# Side-chain replacements in a nanobody against a bacterial excisionase

Excisionase target: MLEWVTIQKLAGESGYTVAALRAKISRGDFIEGYHWRKSRDGRVQFKIEAYNEWVSGERLELKSVATA

Starting nanobody, numbered sequentially: QVQLQESGGGLVQAGGSLRLSCAASGNTSSIVAVGWYRQAPGKERELVASITSDGGTNYADSVKGRFTISRDNAKNTVYLQMNSLKPEDTAVYYCAAFPRVPSPRNPGRKVLYRYWGQGTQVTVSS

Here is the predicted structure of the unmutated complex.
């Protein structure tokens, strides 16, 4: 089984459009070097494990507490 | 538990520079990425720059060549150097840290959290 898929394949498997996935990249929901990277031919590749972690996360938006 | 302290915002003339700092404390060893985000009034928050623990960086097209993200591991601090500032860079800038930790629901798996700082205002006057 592949560990990395193109954005087009991920869209087909996940039900998101390619445009929706690119918007999530722009908003910073998916981090380059963790969720996705560019392959040698310049195409965006997603790590399937990291995508699935994102899907299964239920809370991710936590507020840090600054001291003093 | 991760605490973030942002600093370095302020008012600056167009063409000027600012350096933002994001100091992390607490359980910092699990952090695999840090990102700077910004949100202008009436707009969605957008990623400005990110840096991974292995040093990989990424930038929004609108800031490439003007902004530089860097990390000082000894201080657990990530910087955003903002040069050639424009009025459209005016926004609240947020630091976010991404620890990867075992899932509380399923400890055999890891999950990536996003902890937000409180934001620092950057205002660029024309």
């Amino acid at each position: 089984m592949l560990e990395w898929v193109t954005i087009q394949k991920l869209a087909g498997e996940s039900g998101y459009t390619v445009a929706a996935l690119r918007a999530k990249i722009s908003r910073g929901d998916f981090i380059e070097g963790y969720h996705w990277r560019k392959s040698r031919d310049g195409r965006v590749q997603f790590k399937i494990e990291a995508y699935n972690e994102w899907v299964s996360g239920e809370r991710l938006e936590l507020k840090s507490v600054a001291t003093a | 538990q991760v605490q973030l302290q942002e600093s370095g915002g302020g008012l600056v003339q167009a063409g000027g520079s600012l350096r933002l700092s994001c100091a992390a404390s607490g359980n910092t060893s699990s952090i695999v990425a840090v990102g700077w985000y910004r949100q202008a009034p009436g707009k969605e928050r957008e990623l400005v720059a990110s840096i991974t623990s292995d040093g990989g960086t990424n930038y929004a097209d609108s800031v490439k060549g003007r902004f530089t993200i860097s990390r000082d591991n000894a201080k657990n601090t990530v910087y955003l150097q903002m040069n050639s500032l424009k009025p459209e860079d005016t926004a609240v800038y947020y630091c976010a840290a991404f620890p990867r930790v075992p899932s509380p629901r399923n400890p055999g798996r890891k999950v990536l959290y996003r902890y937000w700082g409180q934001g620092t205002q950057v205002t660029v006057s024309s």

All structures and binding outcomes described here are computed predictions rather than measurements.

## 1. Thr52Ser/Arg114Pro

The binder's Thr52, in CDR2, rests on target Gly33. Its Arg114, in CDR3, forms salt bridges with target Asp29 and Glu61 and hydrogen bonds to the backbone at Gly28 and Leu62. The mutant is inferior by the score, so the starting nanobody remains the current lead. The pose differs, with Ser52 against target Glu32 and Pro114 grazing target Arg59. Proline lacks both a charge and a backbone NH, a plausible cause, although neither replacement is tested alone.

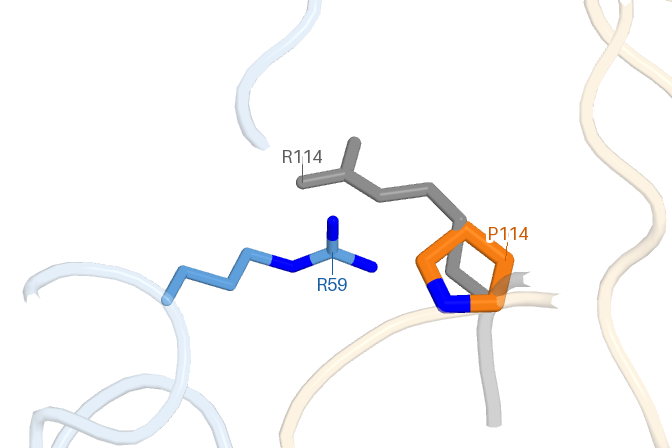
Arg114Pro near target Arg59, with the old binder laid onto the new pose (old side chain gray, new orange, target blue). These views use one predicted model apiece and draw its polar contacts as dashes; a bond that most other predictions lack is treated as absent in the text.

## 2. Ser50Thr/Phe98Trp

Ser50 of CDR2 brushes target Ile31, and Phe98 of CDR3 packs against it. The pair is computed to be unfavorable. Trp98 keeps that contact, but Thr50 has no steady partner, and hydrogen bonds to the target backbone at Ser26 and Gly28 disappear. Added bulk may hold the surfaces apart.

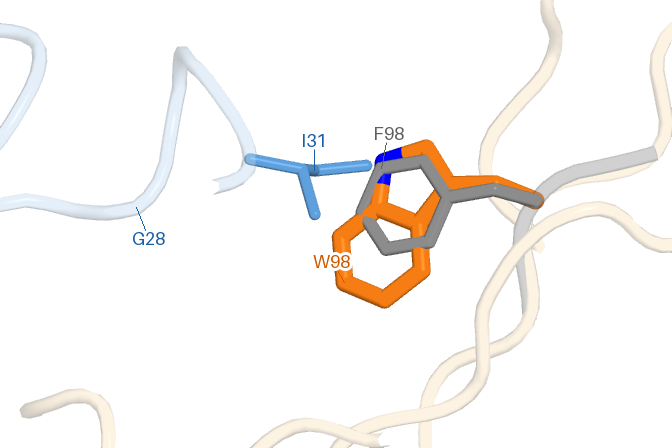
Phe98Trp beside target Gly28 and Ile31.

## 3. Leu112Trp

Leu112 of CDR3 lies against target Tyr34. Tryptophan here is predicted to destabilize the complex. It touches target Ile31, His35 and Glu53 instead, while framework residues Leu4 and Trp116 lose backbone hydrogen bonds to target Ser64 and Leu62, respectively. The indole probably cannot fit without displacing other parts of the binder.

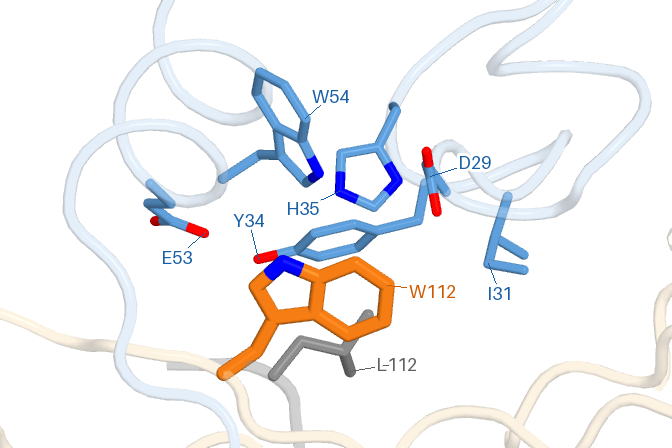
Leu112Trp among target Ile31, Tyr34, His35 and Glu53.

## 4. Arg114Asp/Tyr115Met

Binder Arg114 pairs with target Asp29 and Glu61, and its neighbor Tyr115 leans on target Leu62. By the score, this mutant is far inferior. No reliable pose emerges, so new contacts cannot be assigned. Repulsion between the new aspartate and the target's carboxylates is a likely explanation, though methionine may contribute.

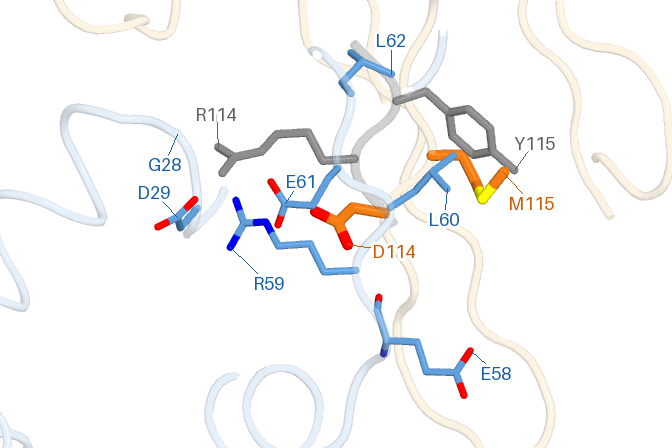
Arg114Asp/Tyr115Met with target Gly28, Asp29, Glu61 and Leu62.

## 5. Thr57Ser/Leu112Phe

Thr57 of CDR2 skims target Glu32, while binder Leu112 contacts target Tyr34. The score is essentially unchanged, and the current lead stays. Ser57 makes no lasting contact. Phe112 retains Tyr34 and adds target His35 and Glu53, but binder Arg114 loses its hydrogen bond to target Gly28. Gains and losses may cancel.

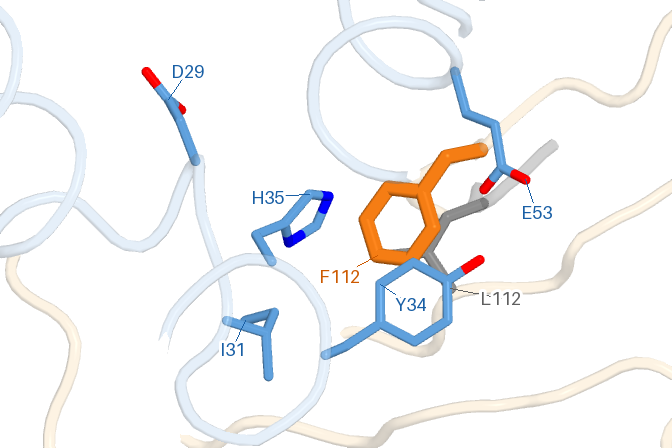
Leu112Phe beside target Tyr34, His35 and Glu53.

## 6. Gly56Val

Gly56 of CDR2 has no steady contact with the target. Its replacement is predicted to stabilize the complex, and the mutant becomes the current lead. Val56 packs against target Glu32 and Gly33. Covering this loop apparently outweighs the loss of the hydrogen bond between binder Leu4 and target Ser64.

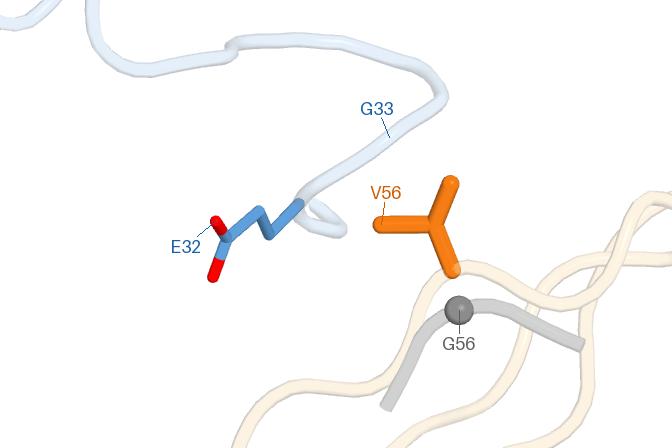
Gly56Val next to target Glu32 and Gly33.

## 7. Arg100Asp/Tyr115Arg

Arg100 of CDR3 hydrogen-bonds to target Tyr34 and forms salt bridges with Glu49 and Glu53 on a target helix. Binder Tyr115 rests on target Glu61 and Leu62. The combination is computed to be unfavorable. Asp100 still bonds to Tyr34 but puts negative charge near Glu53, and Arg115 finds no regular partner. The charge reversal probably costs more than the packing gained by binder Val111 and Leu112 returns.

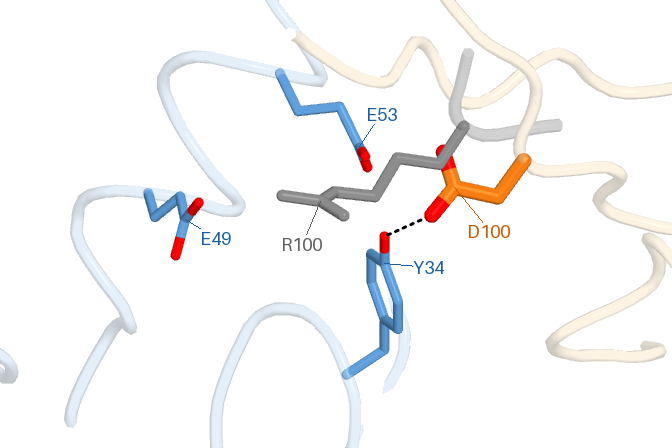
Arg100Asp with target Tyr34, Glu49 and Glu53.

## 8. Tyr113Leu

In the current lead, Tyr113 of CDR3 touches target Glu58. Leucine is about neutral by the score and is not retained. It contacts target Leu60, while binder Ser103 gains a hydrogen bond to Glu58 and binder Arg114 a backbone bond to Leu60. The loop seems to exchange one arrangement for a comparable one.

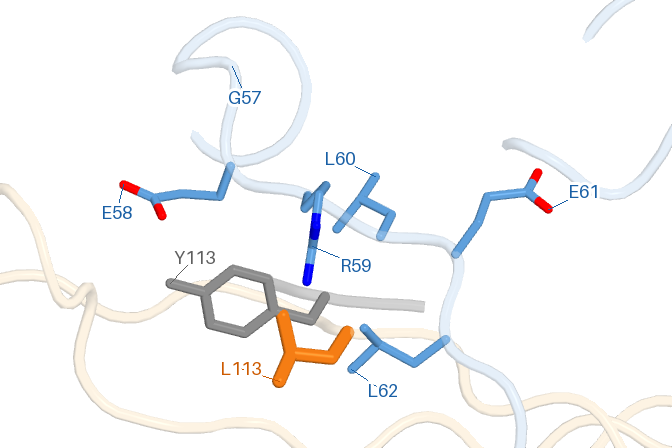
Tyr113Leu near target Glu58, Leu60 and Glu61.

## 9. Pro99Val/Tyr115Gln

Pro99 of CDR3 makes no consistent target contact, and binder Tyr115 lies on target Glu61 and Leu62. The mutant is superior by the score, and both replacements are carried forward. Val99 also lacks a partner, and Gln115 only grazes target Ser64 and Thr67. Elsewhere, binder Phe98 reaches target His35, and binder Val111 meets target Ser56 and Gly57. The benefit may come indirectly from a resettled CDR3 and cannot be assigned to either replacement.

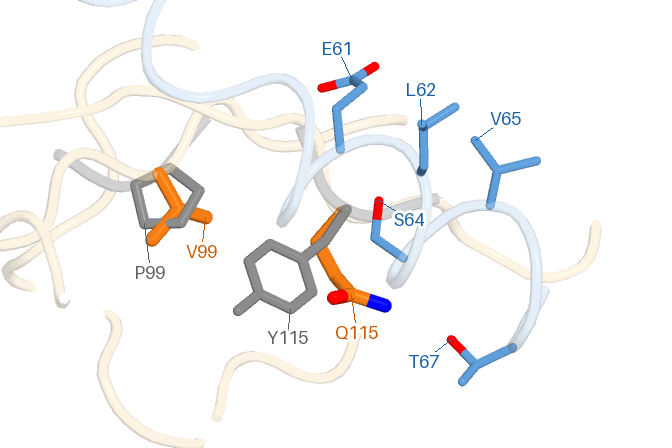
Pro99Val/Tyr115Gln with target Glu61, Leu62, Ser64 and Thr67.

## 10. Asn58Lys/Tyr113Thr

Asn58 of CDR2 contacts target Glu32, and binder Tyr113 now spans target Leu60, Glu61 and Ser64. Together the replacements are predicted to destabilize the complex. Lys58 adds contact with target Trp36, but Thr113 keeps only Leu60, and binder Arg114 loses its salt bridge to Glu61. Threonine may be too small to support this region.

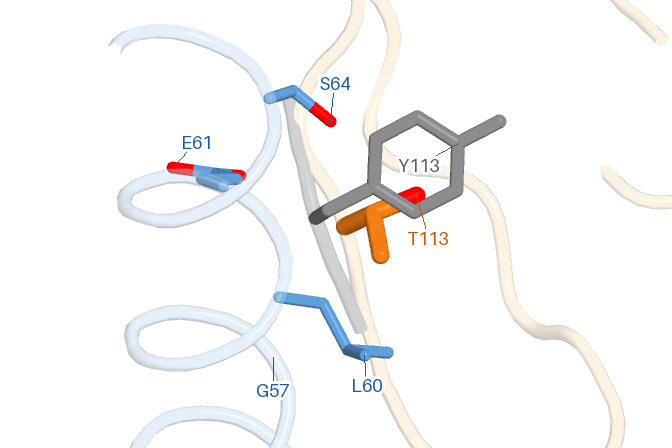
Tyr113Thr beside target Leu60, Glu61 and Ser64.

## 11. Arg114Lys

The binder's Arg114 side chain engages target Gly28, Asp29 and Glu61. Lysine is computed to be unfavorable. It keeps the Asp29 salt bridge and a backbone bond to Glu61, but loses the Gly28 hydrogen bond and the Glu61 salt bridge. Charge alone appears insufficient, since arginine's broad guanidinium can serve several partners at once.

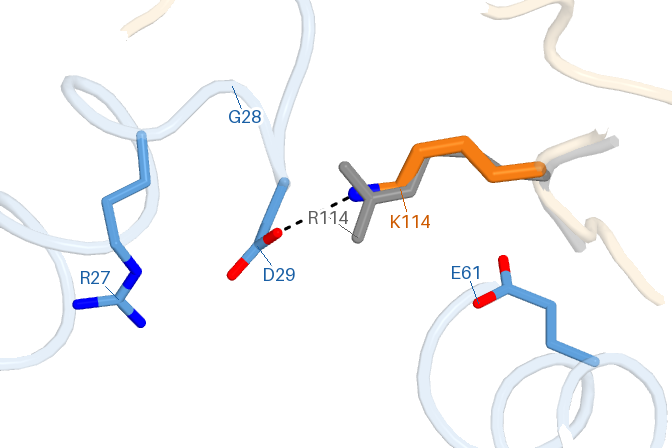
Arg114Lys with target Gly28, Asp29 and Glu61.

## 12. Asn58His/Phe98Asp

Binder Asn58 touches target Glu32, and binder Phe98 sits against target Ile31 and His35. The score marks this mutant as inferior. In a shifted pose, His58 hydrogen-bonds to Glu32 and contacts target Trp36, while Asp98 scarcely reaches Ile31. Exchanging an aromatic ring for a carboxylate beside a hydrophobic residue is the likelier liability.

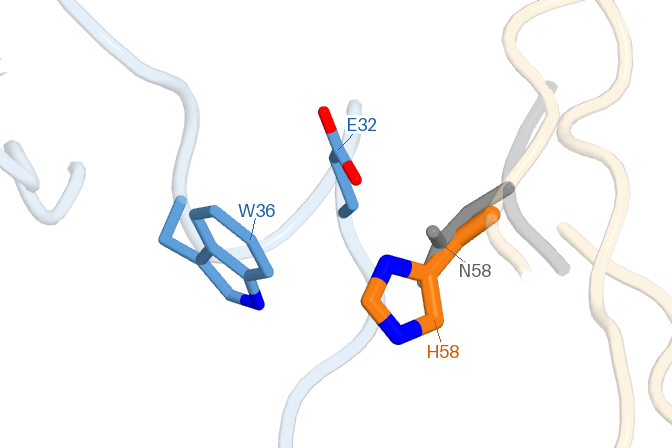
Asn58His near target Glu32 and Trp36.

## 13. Arg114Leu

Binder Arg114 links the target loop at Gly28 and Asp29 to helical Glu61. Leucine is predicted to destabilize the complex severely. Only a faint contact with Glu61 remains, and binder Val111 and Tyr113 also lose some packing. The penalty exceeds that of lysine, suggesting that positive charge matters alongside hydrogen-bond geometry.

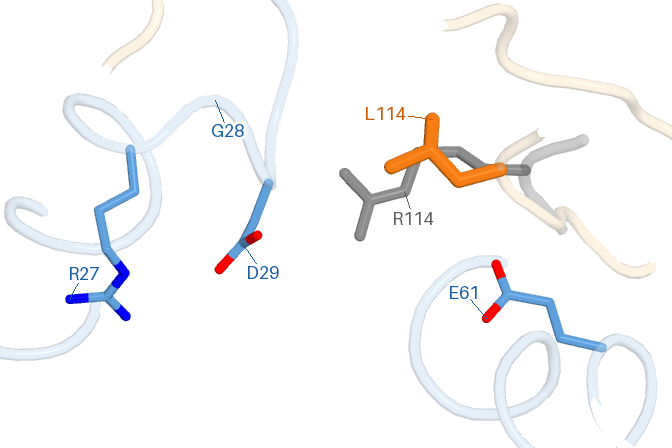
Arg114Leu with target Gly28, Asp29 and Glu61.

## 14. Thr52Ser/Gln115Tyr

Binder Thr52 rests on target Gly33, and binder Gln115 lightly touches target Ser64 and Thr67. This mutant is inferior by the score. Ser52 keeps Gly33 and the restored tyrosine returns to target Leu62, but the pose shifts. Binder Leu112 and Arg114 lose backbone hydrogen bonds to target Glu53 and Glu61, respectively, which may explain the decline.

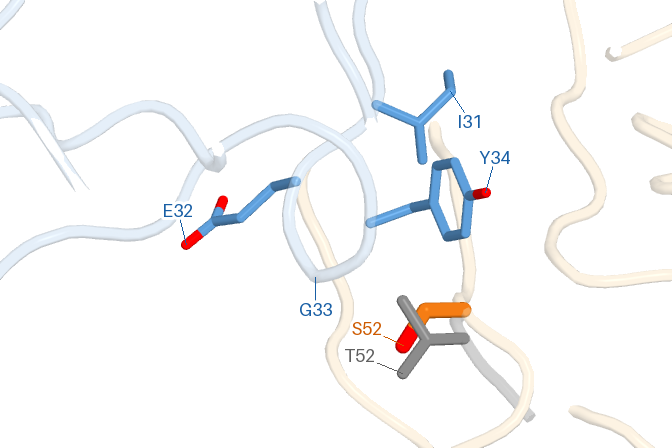
Thr52Ser beside target Glu32, Gly33 and Tyr34.

## 15. Thr57Ile/Val101Thr

Thr57 of CDR2 and Val101 of CDR3 make glancing contacts with target Glu32 and Leu60, respectively. The pair is computed to be roughly neutral and is not kept. Both contacts stay marginal, although binder Pro104 now meets Leu60. These peripheral positions seem to contribute little.

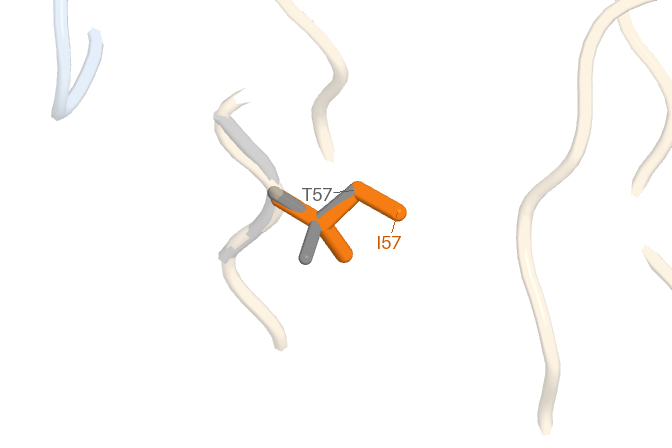
Thr57Ile, with no target residue close enough to draw.

## 16. Val32Tyr/Thr52Leu

Val32 of CDR1 packs against target Tyr34, and binder Thr52 against target Gly33. Enlarging both is computed to be strongly unfavorable. Each keeps its partner, but binder Val56 loses target Glu32 and Gly33, and binder Val111 loses target Gly57. The larger side chains may pry CDR2 from the target loop, though their separate effects are unknown.

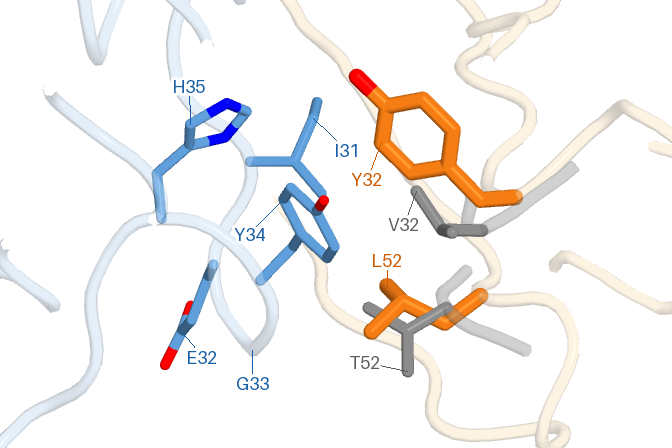
Val32Tyr/Thr52Leu with target Glu32, Gly33 and Tyr34.

## 17. Val111Ala/Leu112Val

In CDR3, Val111 contacts target Ser56 and Gly57. Its neighbor Leu112 touches target Tyr34 and Glu53, sharing a backbone hydrogen bond with the latter. The mutant is superior by the score and becomes the current lead. Ala111 keeps only Ser56, while Val112 preserves leucine's interactions. The contacts do not explain the gain, although smaller side chains might fit with less strain.

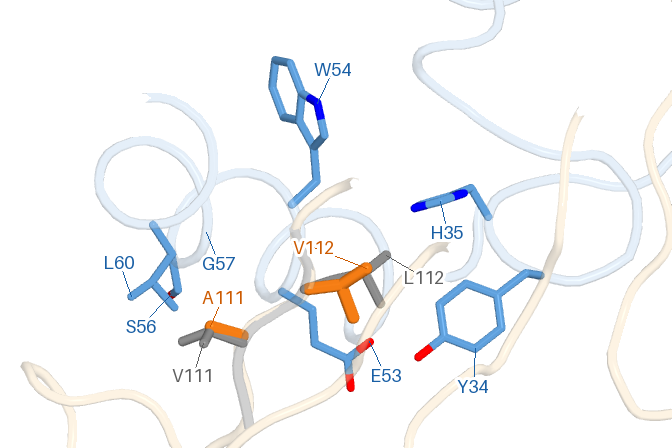
Val111Ala/Leu112Val near target Tyr34, Glu53, Ser56 and Gly57.

## What the predictions favor

The best design carries Gly56Val/Pro99Val/Val111Ala/Leu112Val/Tyr115Gln. It is far superior to the starting nanobody by the score, and its interface is predicted with confidence.

Final sequence: QVQLQESGGGLVQAGGSLRLSCAASGNTSSIVAVGWYRQAPGKERELVASITSDGVTNYADSVKGRFTISRDNAKNTVYLQMNSLKPEDTAVYYCAAFVRVPSPRNPGRKAVYRQWGQGTQVTVSS

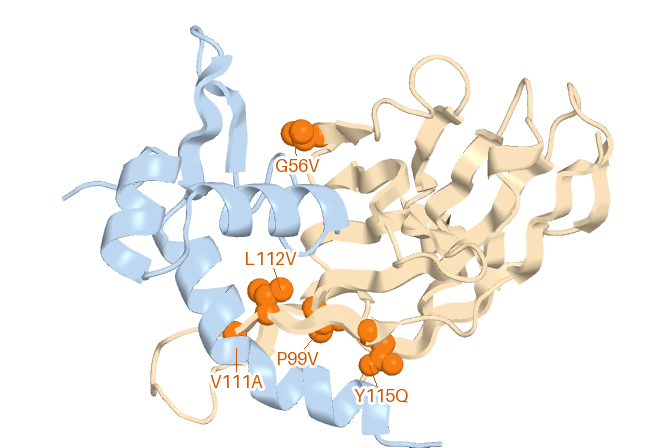
The final complex, with the target pale blue, the binder pale orange and side chains that differ from the start as orange spheres.

The predictions favor arginines facing the target's acidic patches. The evidence is clearest for binder Arg114, which engages target Gly28, Asp29 and Glu61 in a way that even lysine does not match. Binder Arg100 appears to play a similar part at target Glu49 and Glu53.

Along the target loop from Ile31 to His35, the preferred binder offers phenylalanine at 98, threonine at 52 and compact valines at 32, 56 and 112. Alanine at binder position 111 suffices against target Ser56, while 113 accepts tyrosine or leucine against target Leu60. Binder Val99 and Gln115 are favored as a pair despite little direct contact.

The predictions argue against losing Arg114 or placing tryptophan at binder position 112. Less conclusively, because the replacements come in pairs, they also disfavor aspartate at 98 or 100, threonine at 113, serine at 52, and extra bulk at 32, 52 or 98.